Researcher: The target is transcription elongation factor GreA: MEMQKEYPMTQEGFDKLEVELEHLKTVRRPEVVEKIKVARSFGDLSENSEYDAAKDEQGFVEQEITKIEMMLRHAVIIEDDGSKSEVQIGRTVTFAEVPGNEEESYKIVGSAEADPFEGKISNESPIAKALLGKKVGDEVNVPLPNGNEMRVKIVEIS

The starting design is an 81-residue minibinder: GPEISKKELIRLLKELYEIVKKPGVLSNEEIERVKEILREIKKYPGFSLSPGRMLVAIVQYPPYMQKALDKIEEAIEELEQ

Backbone model:
């Protein structure tokens, strides 16, 4: 069954995925193939353990390649219209948990570009879904995985 | 010097790792402990791991939990070198 999901992302995110895909194909894949070849050349119990680990790594690398290829094939480039009136993919939202005043800023991006440690959250994440379409000053309840909610207030959109 | 020592920072990071590594959804008590740990590690100057971003990864984005574990482990390894 063909994937029906589109992957919204910025042009920058698309370019980053292309670089990562090239790295996986030209560096990681050959590296793992060599590890398997070396592990297979030994004839003892150590060989079995190393071979199993190398095969697991191969599976991970191949899964990542397939995932990135699908994302690039179905990518939808999102352009910002310059408005800052509401939270939108491609924009940075600043919010603070209520009660409290600690602010966090995140750019909302497609899931392919998401990395919360780089200040980028997926438009499909629970917090982004709750924030999309909201405006500065809005207070928003974000569902948490444990069944509770986190209340946040939107401070700035840029 | 820093308000907490490097050894205390490593200890806190190891505790954080064990909380996040546990299978299942974090309880409210565990989330509060995570928040407390993150406030304490913020006291160590020059530590590159953002407490706010770690919190978001741990408590609001289950798919990001493995990435959080990786970052904690990397931080521990760098500190122990």
């Amino acid at each position: 069954m063909e994937m029906q999901k589109e992957y919204p992302m910025t042009q920058e995110g698309f370019d980053k995925l292309e670089v990562e895909l090239e790295h996986l194909k030209t560096v990681r894949r050959p590296e793992v193939v060599e590890k398997i070849k070396v592990a297979r050349s030994f004839g003892d119990l150590s060989e079995n353990s190393e071979y199993d680990a190398a095969k697991d790594e191969q599976g991970f690398v191949e899964q990542e390649i397939t995932k990135i290829e699908m994302m690039l094939r179905h990518a939808v480039i999102i352009e910002d219209d310059g408005s800052k009136s509401e939270v939108q993919i491609g924009r940075t939202v600043t919010f603070a948990e209520v009660p409290g005043n600690e602010e966090e800023s995140y750019k909302i991006v497609g899931s392919a570009e998401a990395d919360p440690f780089e200040g980028k959250i997926s438009n499909e994440s629970p917090i982004a879904k709750a924030l999309l379409g909201k405006k500065v000053g809005d207070e928003v309840n974000v569902p948490l995985p444990n069944g509770n909610e986190m209340r946040v207030k939107i401070v700035e959109i840029s | 010097g820093p308000e907490i020592s490097k050894k205390e920072l490593i200890r806190l990071l190891k505790e954080l790792y064990e909380i996040v590594k546990k299978p299942g959804v974090l309880s409210n008590e565990e989330i509060e402990r995570v928040k407390e740990i993150l406030r304490e590690i913020k006291k160590y100057p020059g530590f590159s791991l953002s407490p706010g971003r770690m919190l978001v990864a741990i408590v609001q984005y289950p798919p990001y939990m493995q990435k959080a574990l990786d970052k904690i482990e990397e931080a521990i390894e760098e500190l122990e070198q």

Where do they meet?

Modeller: Binder helices 3 and 4 gather around target F117, while binder residues 25, 26 and 28 meet the target's P145–N148 stretch. Binder K35, K42 and K67 form salt bridges with target E97, E102 and D115. Here, residues numbered above 81 are the target's and the rest are the binder's.

All structures and binding effects here are computed, not measured. Each variant is made from and compared with the reference, the best design so far, and only an improvement replaces it.

Researcher: With R53→P and M54→K, would the binder hold the target more firmly?

Modeller: No, less firmly, by prediction. In helix 3, R53 lies against Y106, F117 and G119 and hydrogen-bonds to the F117 backbone, while M54 also touches F117. The variant cannot be placed reliably, so its contacts are unknown. Proline may disturb the helix, but neither mutation can be blamed separately.

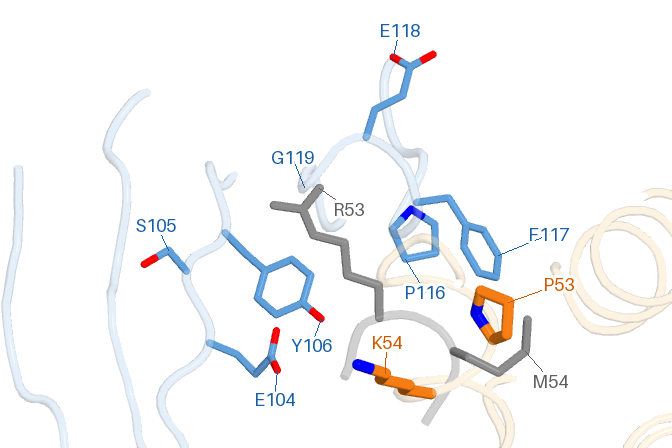
R53→P and M54→K laid onto the earlier pose near target Y106, F117 and G119, with old side chains gray, new ones orange and target residues blue. Throughout, dashed lines are the polar contacts of just the one model drawn; the text counts only contacts that most of the models share.

Researcher: How does R53→I alone affect recognition of the target?

Modeller: Predicted recognition improves, and this becomes the reference. Isoleucine keeps only the F117 contact, and the binder shifts. L55 gains Y106 and I127, V56 trades Y106 for P116, and M54 and A57 leave F117. A compact nonpolar residue may let helix 3 settle more favorably on this hydrophobic surface.

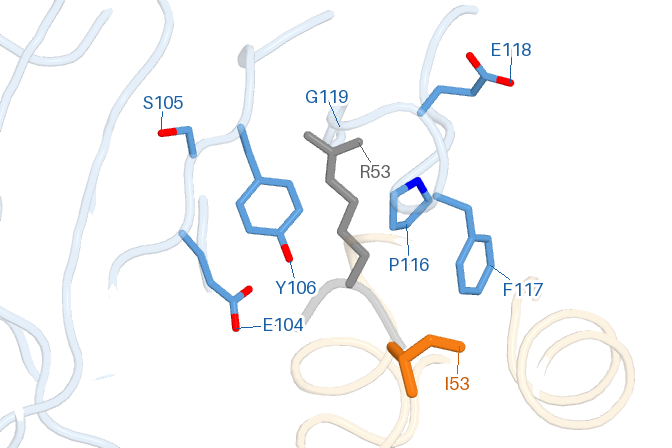
R53→I beside target Y106, P116, F117 and G119.

Researcher: Is V25→L with N28→M harmful or helpful?

Modeller: Neither, in the model. Loop residue 25 keeps P145 but loses N146. In helix 2, methionine replaces the hydrogen bonds from N28 to N146 and N148 with packing against L144 and N148. The new packing may offset the lost bonds.

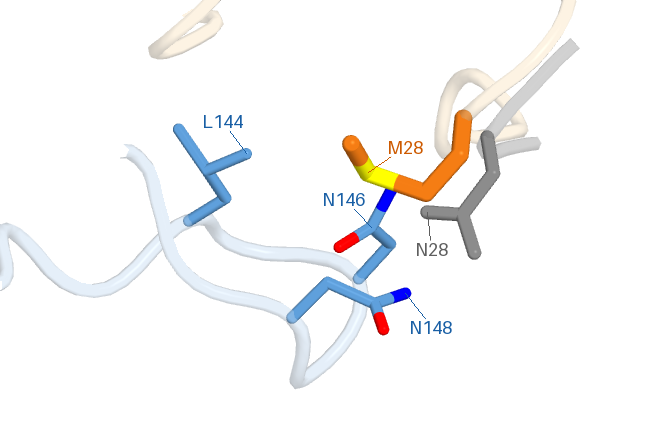
N28→M beside target L144, N146 and N148.

Researcher: Verdict on I53→M?

Modeller: Neutral, as predicted. Methionine rests against F117 just as isoleucine does, and V59 gains a contact with P126. Either nonpolar side chain seems to suit the aromatic ring, and I53 stays.

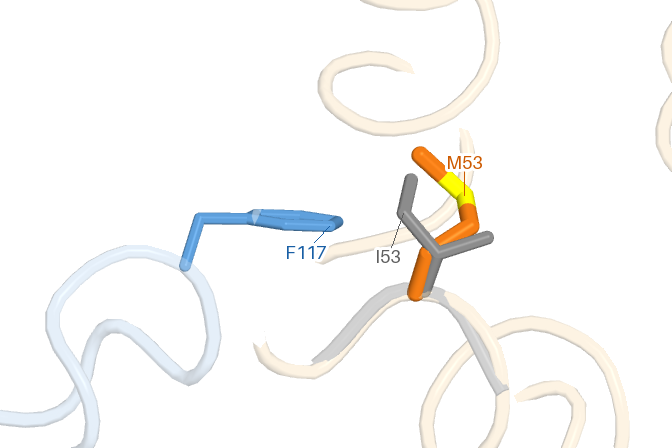
I53→M beside target F117.

Researcher: Does N28→Y leave binding unchanged?

Modeller: No, predicted binding drops sharply. Tyrosine lies against N148, and the hydrogen bonds to N146 and N148 disappear. Since the methionine variant loses those bonds without a net penalty, the likelier problem is fitting a bulky, rigid ring here.

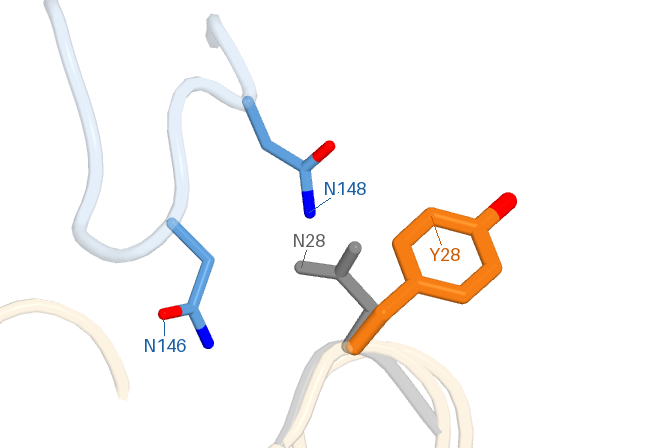
N28→Y near target N146 and N148, with the old binder laid onto the new pose.

Researcher: Is it correct that L55→I with K67→E outperforms the reference?

Modeller: No, computed performance is on par. Isoleucine preserves the helix 3 contacts with Y106 and I127. In helix 4, glutamate replaces the salt bridge to D115 with a like-charge pairing but still touches F117, and Y64 gains A114. The retained packing may matter more than the charge.

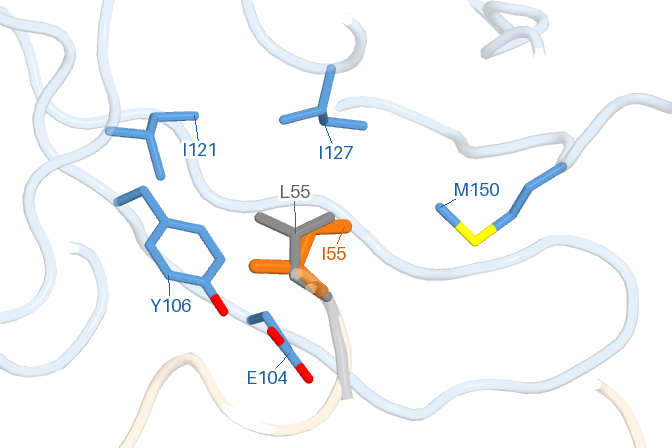
L55→I among target Y106, I121, I127 and M150.

Researcher: Would V25→M with Y64→V give a firmer hold?

Modeller: No, the predicted hold is far weaker. Methionine keeps the contacts with P145 and N146. Loop residue Y64 spans D115, P116 and F117 and hydrogen-bonds to the A114 backbone, whereas valine reaches only F117. Losing tyrosine's reach and hydroxyl is the plausible cause, though the pair does not isolate it.

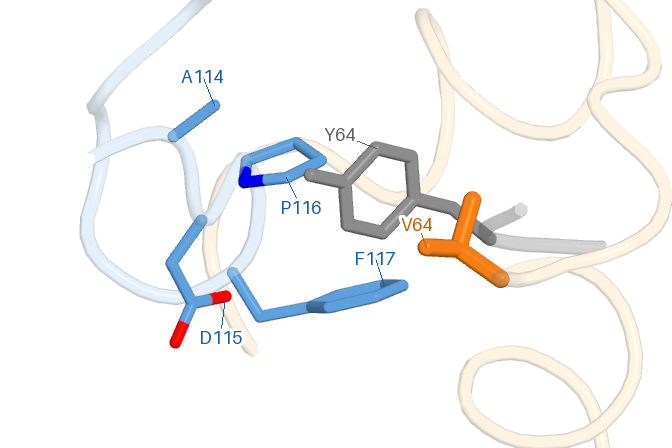
Y64→V beside target A114, D115, P116 and F117.

Researcher: What does S27→Y do to recognition?

Modeller: Modelled recognition looks essentially the same. Serine and tyrosine both merely graze N146 from this binder loop, so the added ring seems to find little to engage.

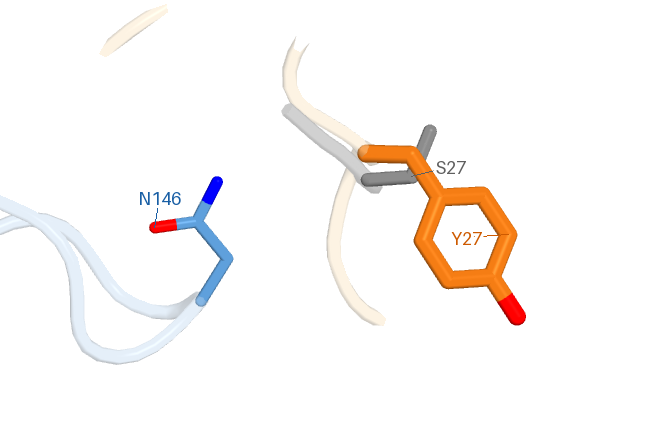
S27→Y near target N146.

Researcher: Is L26→A with K67→M harmful or helpful?

Modeller: Harmful, the prediction suggests. Residue 26 keeps its backbone hydrogen bond to N146. Methionine at 67 keeps F117 but loses the D115 salt bridge, and Y61 gains P126. These contacts do not explain the decline, since the earlier glutamate variant also lacks that bridge. Leucine might support the binder's own loop, but that is conjecture.

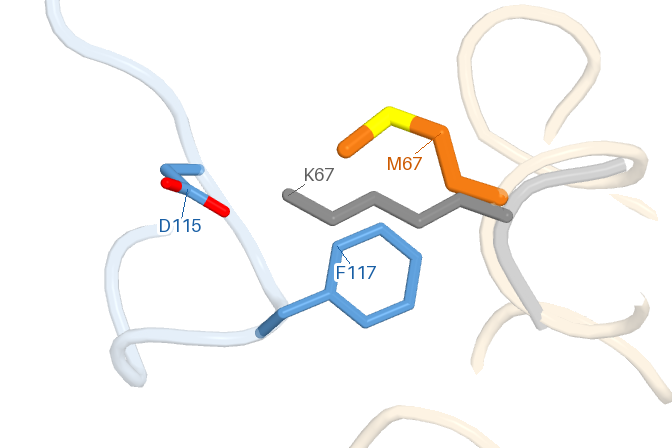
K67→M beside target D115 and F117.

Researcher: Verdict on V59→F?

Modeller: Beneficial, by prediction, so F59 joins I53 in the reference. Valine only brushes P145 from helix 3, while phenylalanine reaches V142, L144 and M150. The larger ring probably covers a hydrophobic patch that valine is too short to use.

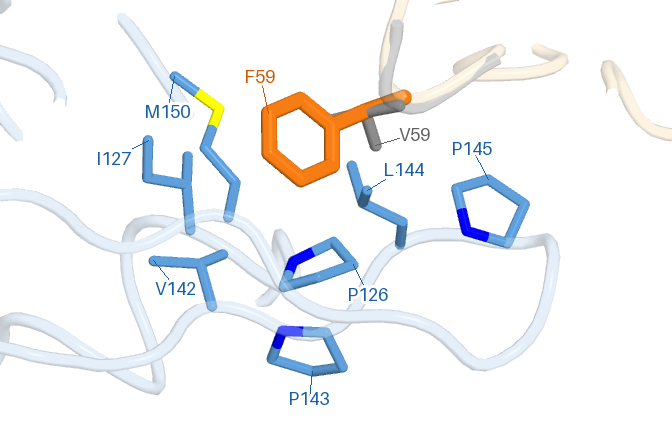
V59→F among target V142, L144, P145 and M150.

Researcher: Does N28→D with K67→E leave binding unchanged?

Modeller: Yes, predicted binding is about the same. Aspartate, close to asparagine in shape, keeps the hydrogen bonds to N146 and N148, though not the packing on N148 now seen in the reference. E67 again touches F117 with its charge near D115. Elsewhere, S50 gains F117 and Y64 loses its bond to A114, changes that may balance.

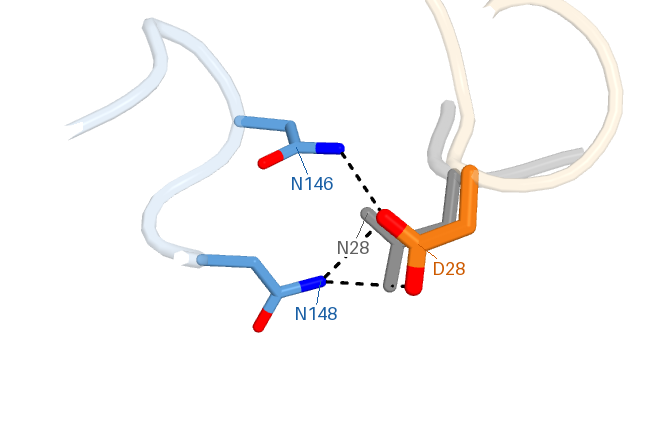
N28→D beside target N146 and N148.

Researcher: Is it correct that K67→L outperforms the reference?

Modeller: No, the two are on par in the model. Leucine gives up the D115 salt bridge but stays against F117, which S50 also gains. This single mutation suggests that the bridge is dispensable when the packing remains.

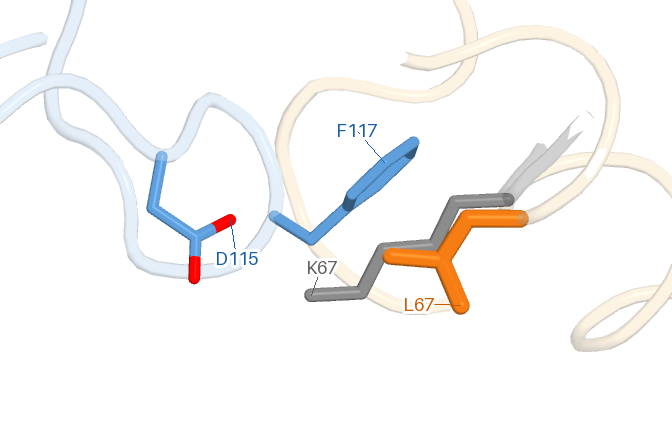
K67→L beside target D115 and F117.

Researcher: Would L55→F make the binder hold on more firmly?

Modeller: No, it is expected to hold less firmly. In the current reference, leucine sits against F95 and Y106. Phenylalanine leaves both for P116, I121 and I127. The ring may not fit where leucine does, and its new partners apparently fail to compensate.

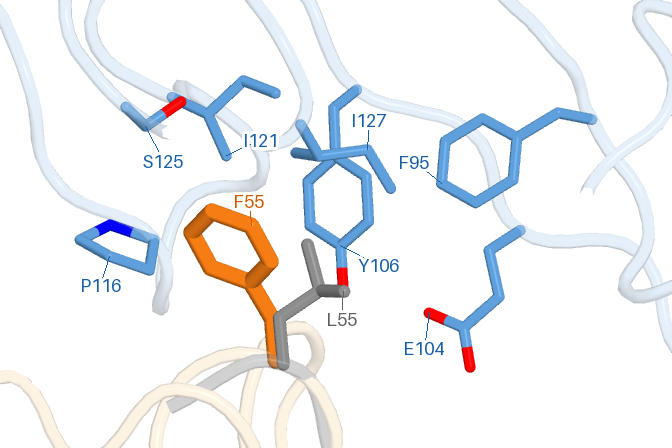
L55→F among target F95, Y106, P116, I121 and I127.

Researcher: How does N28→E affect recognition?

Modeller: Predicted recognition is essentially the same. Glutamate still hydrogen-bonds to N146 and N148, although the packing against N148 and the L26 backbone bond to N146 are lost. A longer, flexible polar side chain seems acceptable beside these amides.

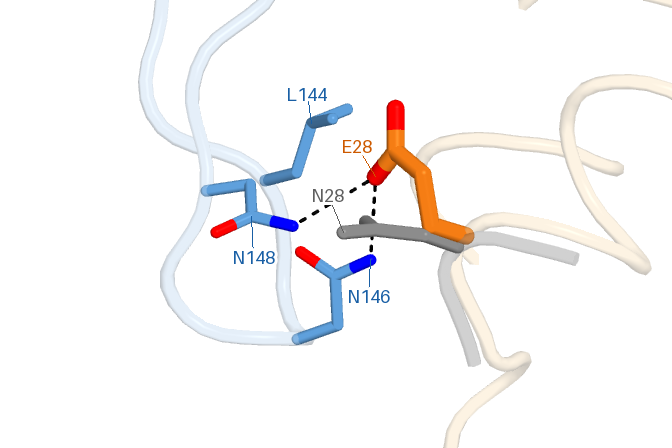
N28→E beside target L144, N146 and N148.

Researcher: Is K67→V harmful or helpful?

Modeller: Neither, according to the model. As with leucine, the D115 salt bridge goes, the F117 contact remains, and S50 gains F117. Even a short nonpolar side chain appears sufficient here.

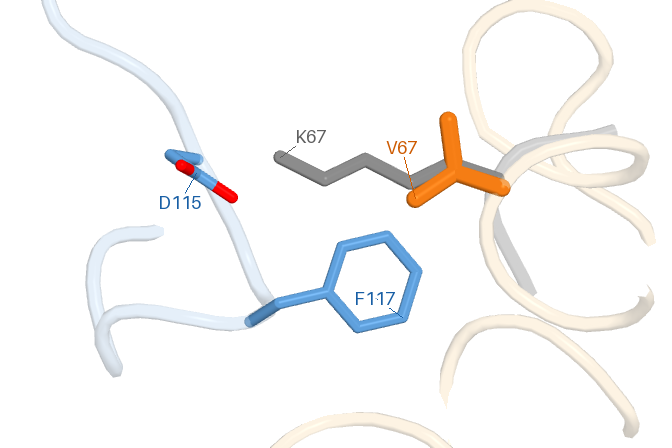
K67→V beside target D115 and F117.

Researcher: Verdict on G52→L?

Modeller: Strongly detrimental, by prediction. This glycine, in the loop before helix 3, lightly touches Y106, P116 and F117. Leucine presses against P116 and F117, and P51 gains a backbone hydrogen bond to Y106. However, I53 loses F117, and V56 loses both P116 and F117. The added side chain probably wedges the helix away from its partners.

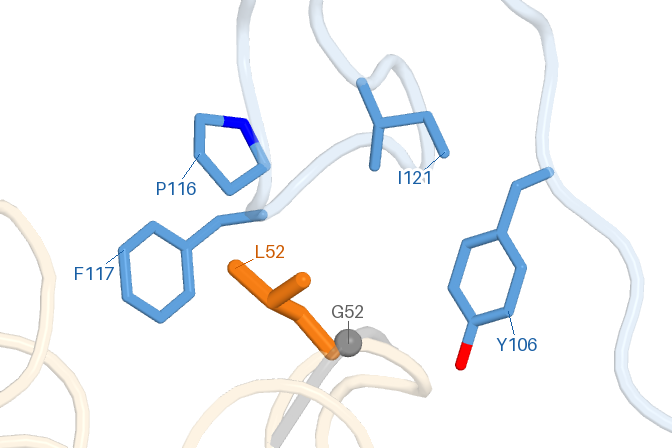
G52→L among target Y106, P116, F117 and I121.

Researcher: Does I58→V with Y61→E leave binding unchanged?

Modeller: No, predicted binding goes up, and both mutations enter the reference. In helix 3, valine skims L144 and P145 as isoleucine does, and also M150. Loop residue Y61 has no stable target contact by this stage, and glutamate only grazes S125 and P126. Y64 loses its bond to A114. These contacts do not explain the gain, and neither mutation can take the credit alone.

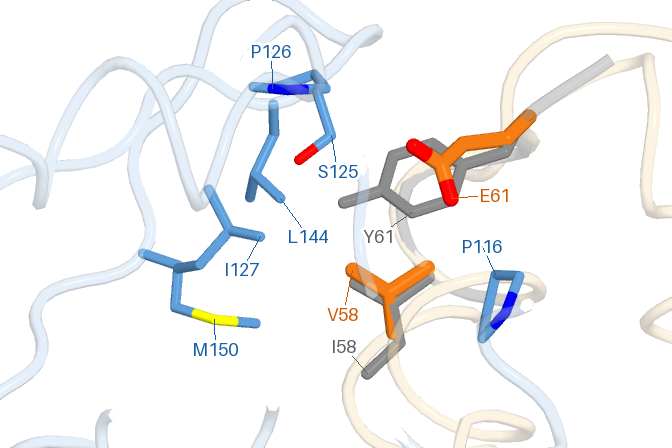
I58→V and Y61→E near target S125, P126, L144 and M150.

Researcher: Is it correct that V58→W outperforms the reference?

Modeller: No, it is predicted to underperform by a wide margin. Tryptophan turns light contact into packing against M150, F59 gains I127, and binder E32 no longer sits close to the like-charged E97. Yet L55 loses F95. The large ring may disturb how helix 3 sits, outweighing those apparent gains.

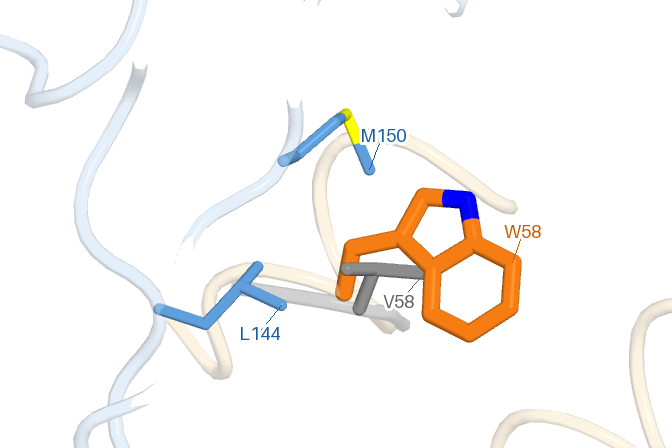
V58→W beside target L144 and M150.

Researcher: Which design is best overall?

Modeller: The one carrying R53→I, I58→V, V59→F and Y61→E. It is predicted to bind far better than the starting design, and its interface is modelled with confidence. Its sequence is: GPEISKKELIRLLKELYEIVKKPGVLSNEEIERVKEILREIKKYPGFSLSPGIMLVAVFQEPPYMQKALDKIEEAIEELEQ

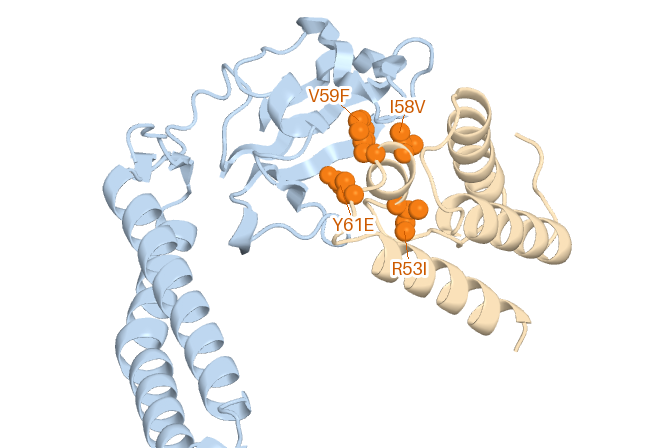
The final complex, with the target pale blue, the binder pale orange and the side chains that differ from the start as orange spheres.

Researcher: What does this target want from a binder?

Modeller: The predictions favor nonpolar side chains of well-matched size along helix 3. That means isoleucine or methionine at 53 against target F117, leucine at 55 against F95 and Y106, valine at 56 against P116 and F117, and phenylalanine at 59 against P126, V142, L144 and M150. They also favor keeping glycine at 52, valine at 58 together with glutamate at 61, and probably tyrosine at 64, which joins helix 4 around F117.

Elsewhere the predictions are more permissive. Position 28 accepts asparagine, aspartate or glutamate as hydrogen-bond partners for N146 and N148, and methionine is tolerated alongside V25→L. Position 67 keeps touching F117 but appears not to need its charge. The K35 and K42 salt bridges persist, though their value is untested.

The predictions disfavor tyrosine at 28, leucine at 52, phenylalanine at 55 and tryptophan at 58, along with the pairs R53→P with M54→K, V25→M with Y64→V, and L26→A with K67→M. Added bulk is favored at 59, where it seems to reach unused hydrophobic surface without costing existing contacts.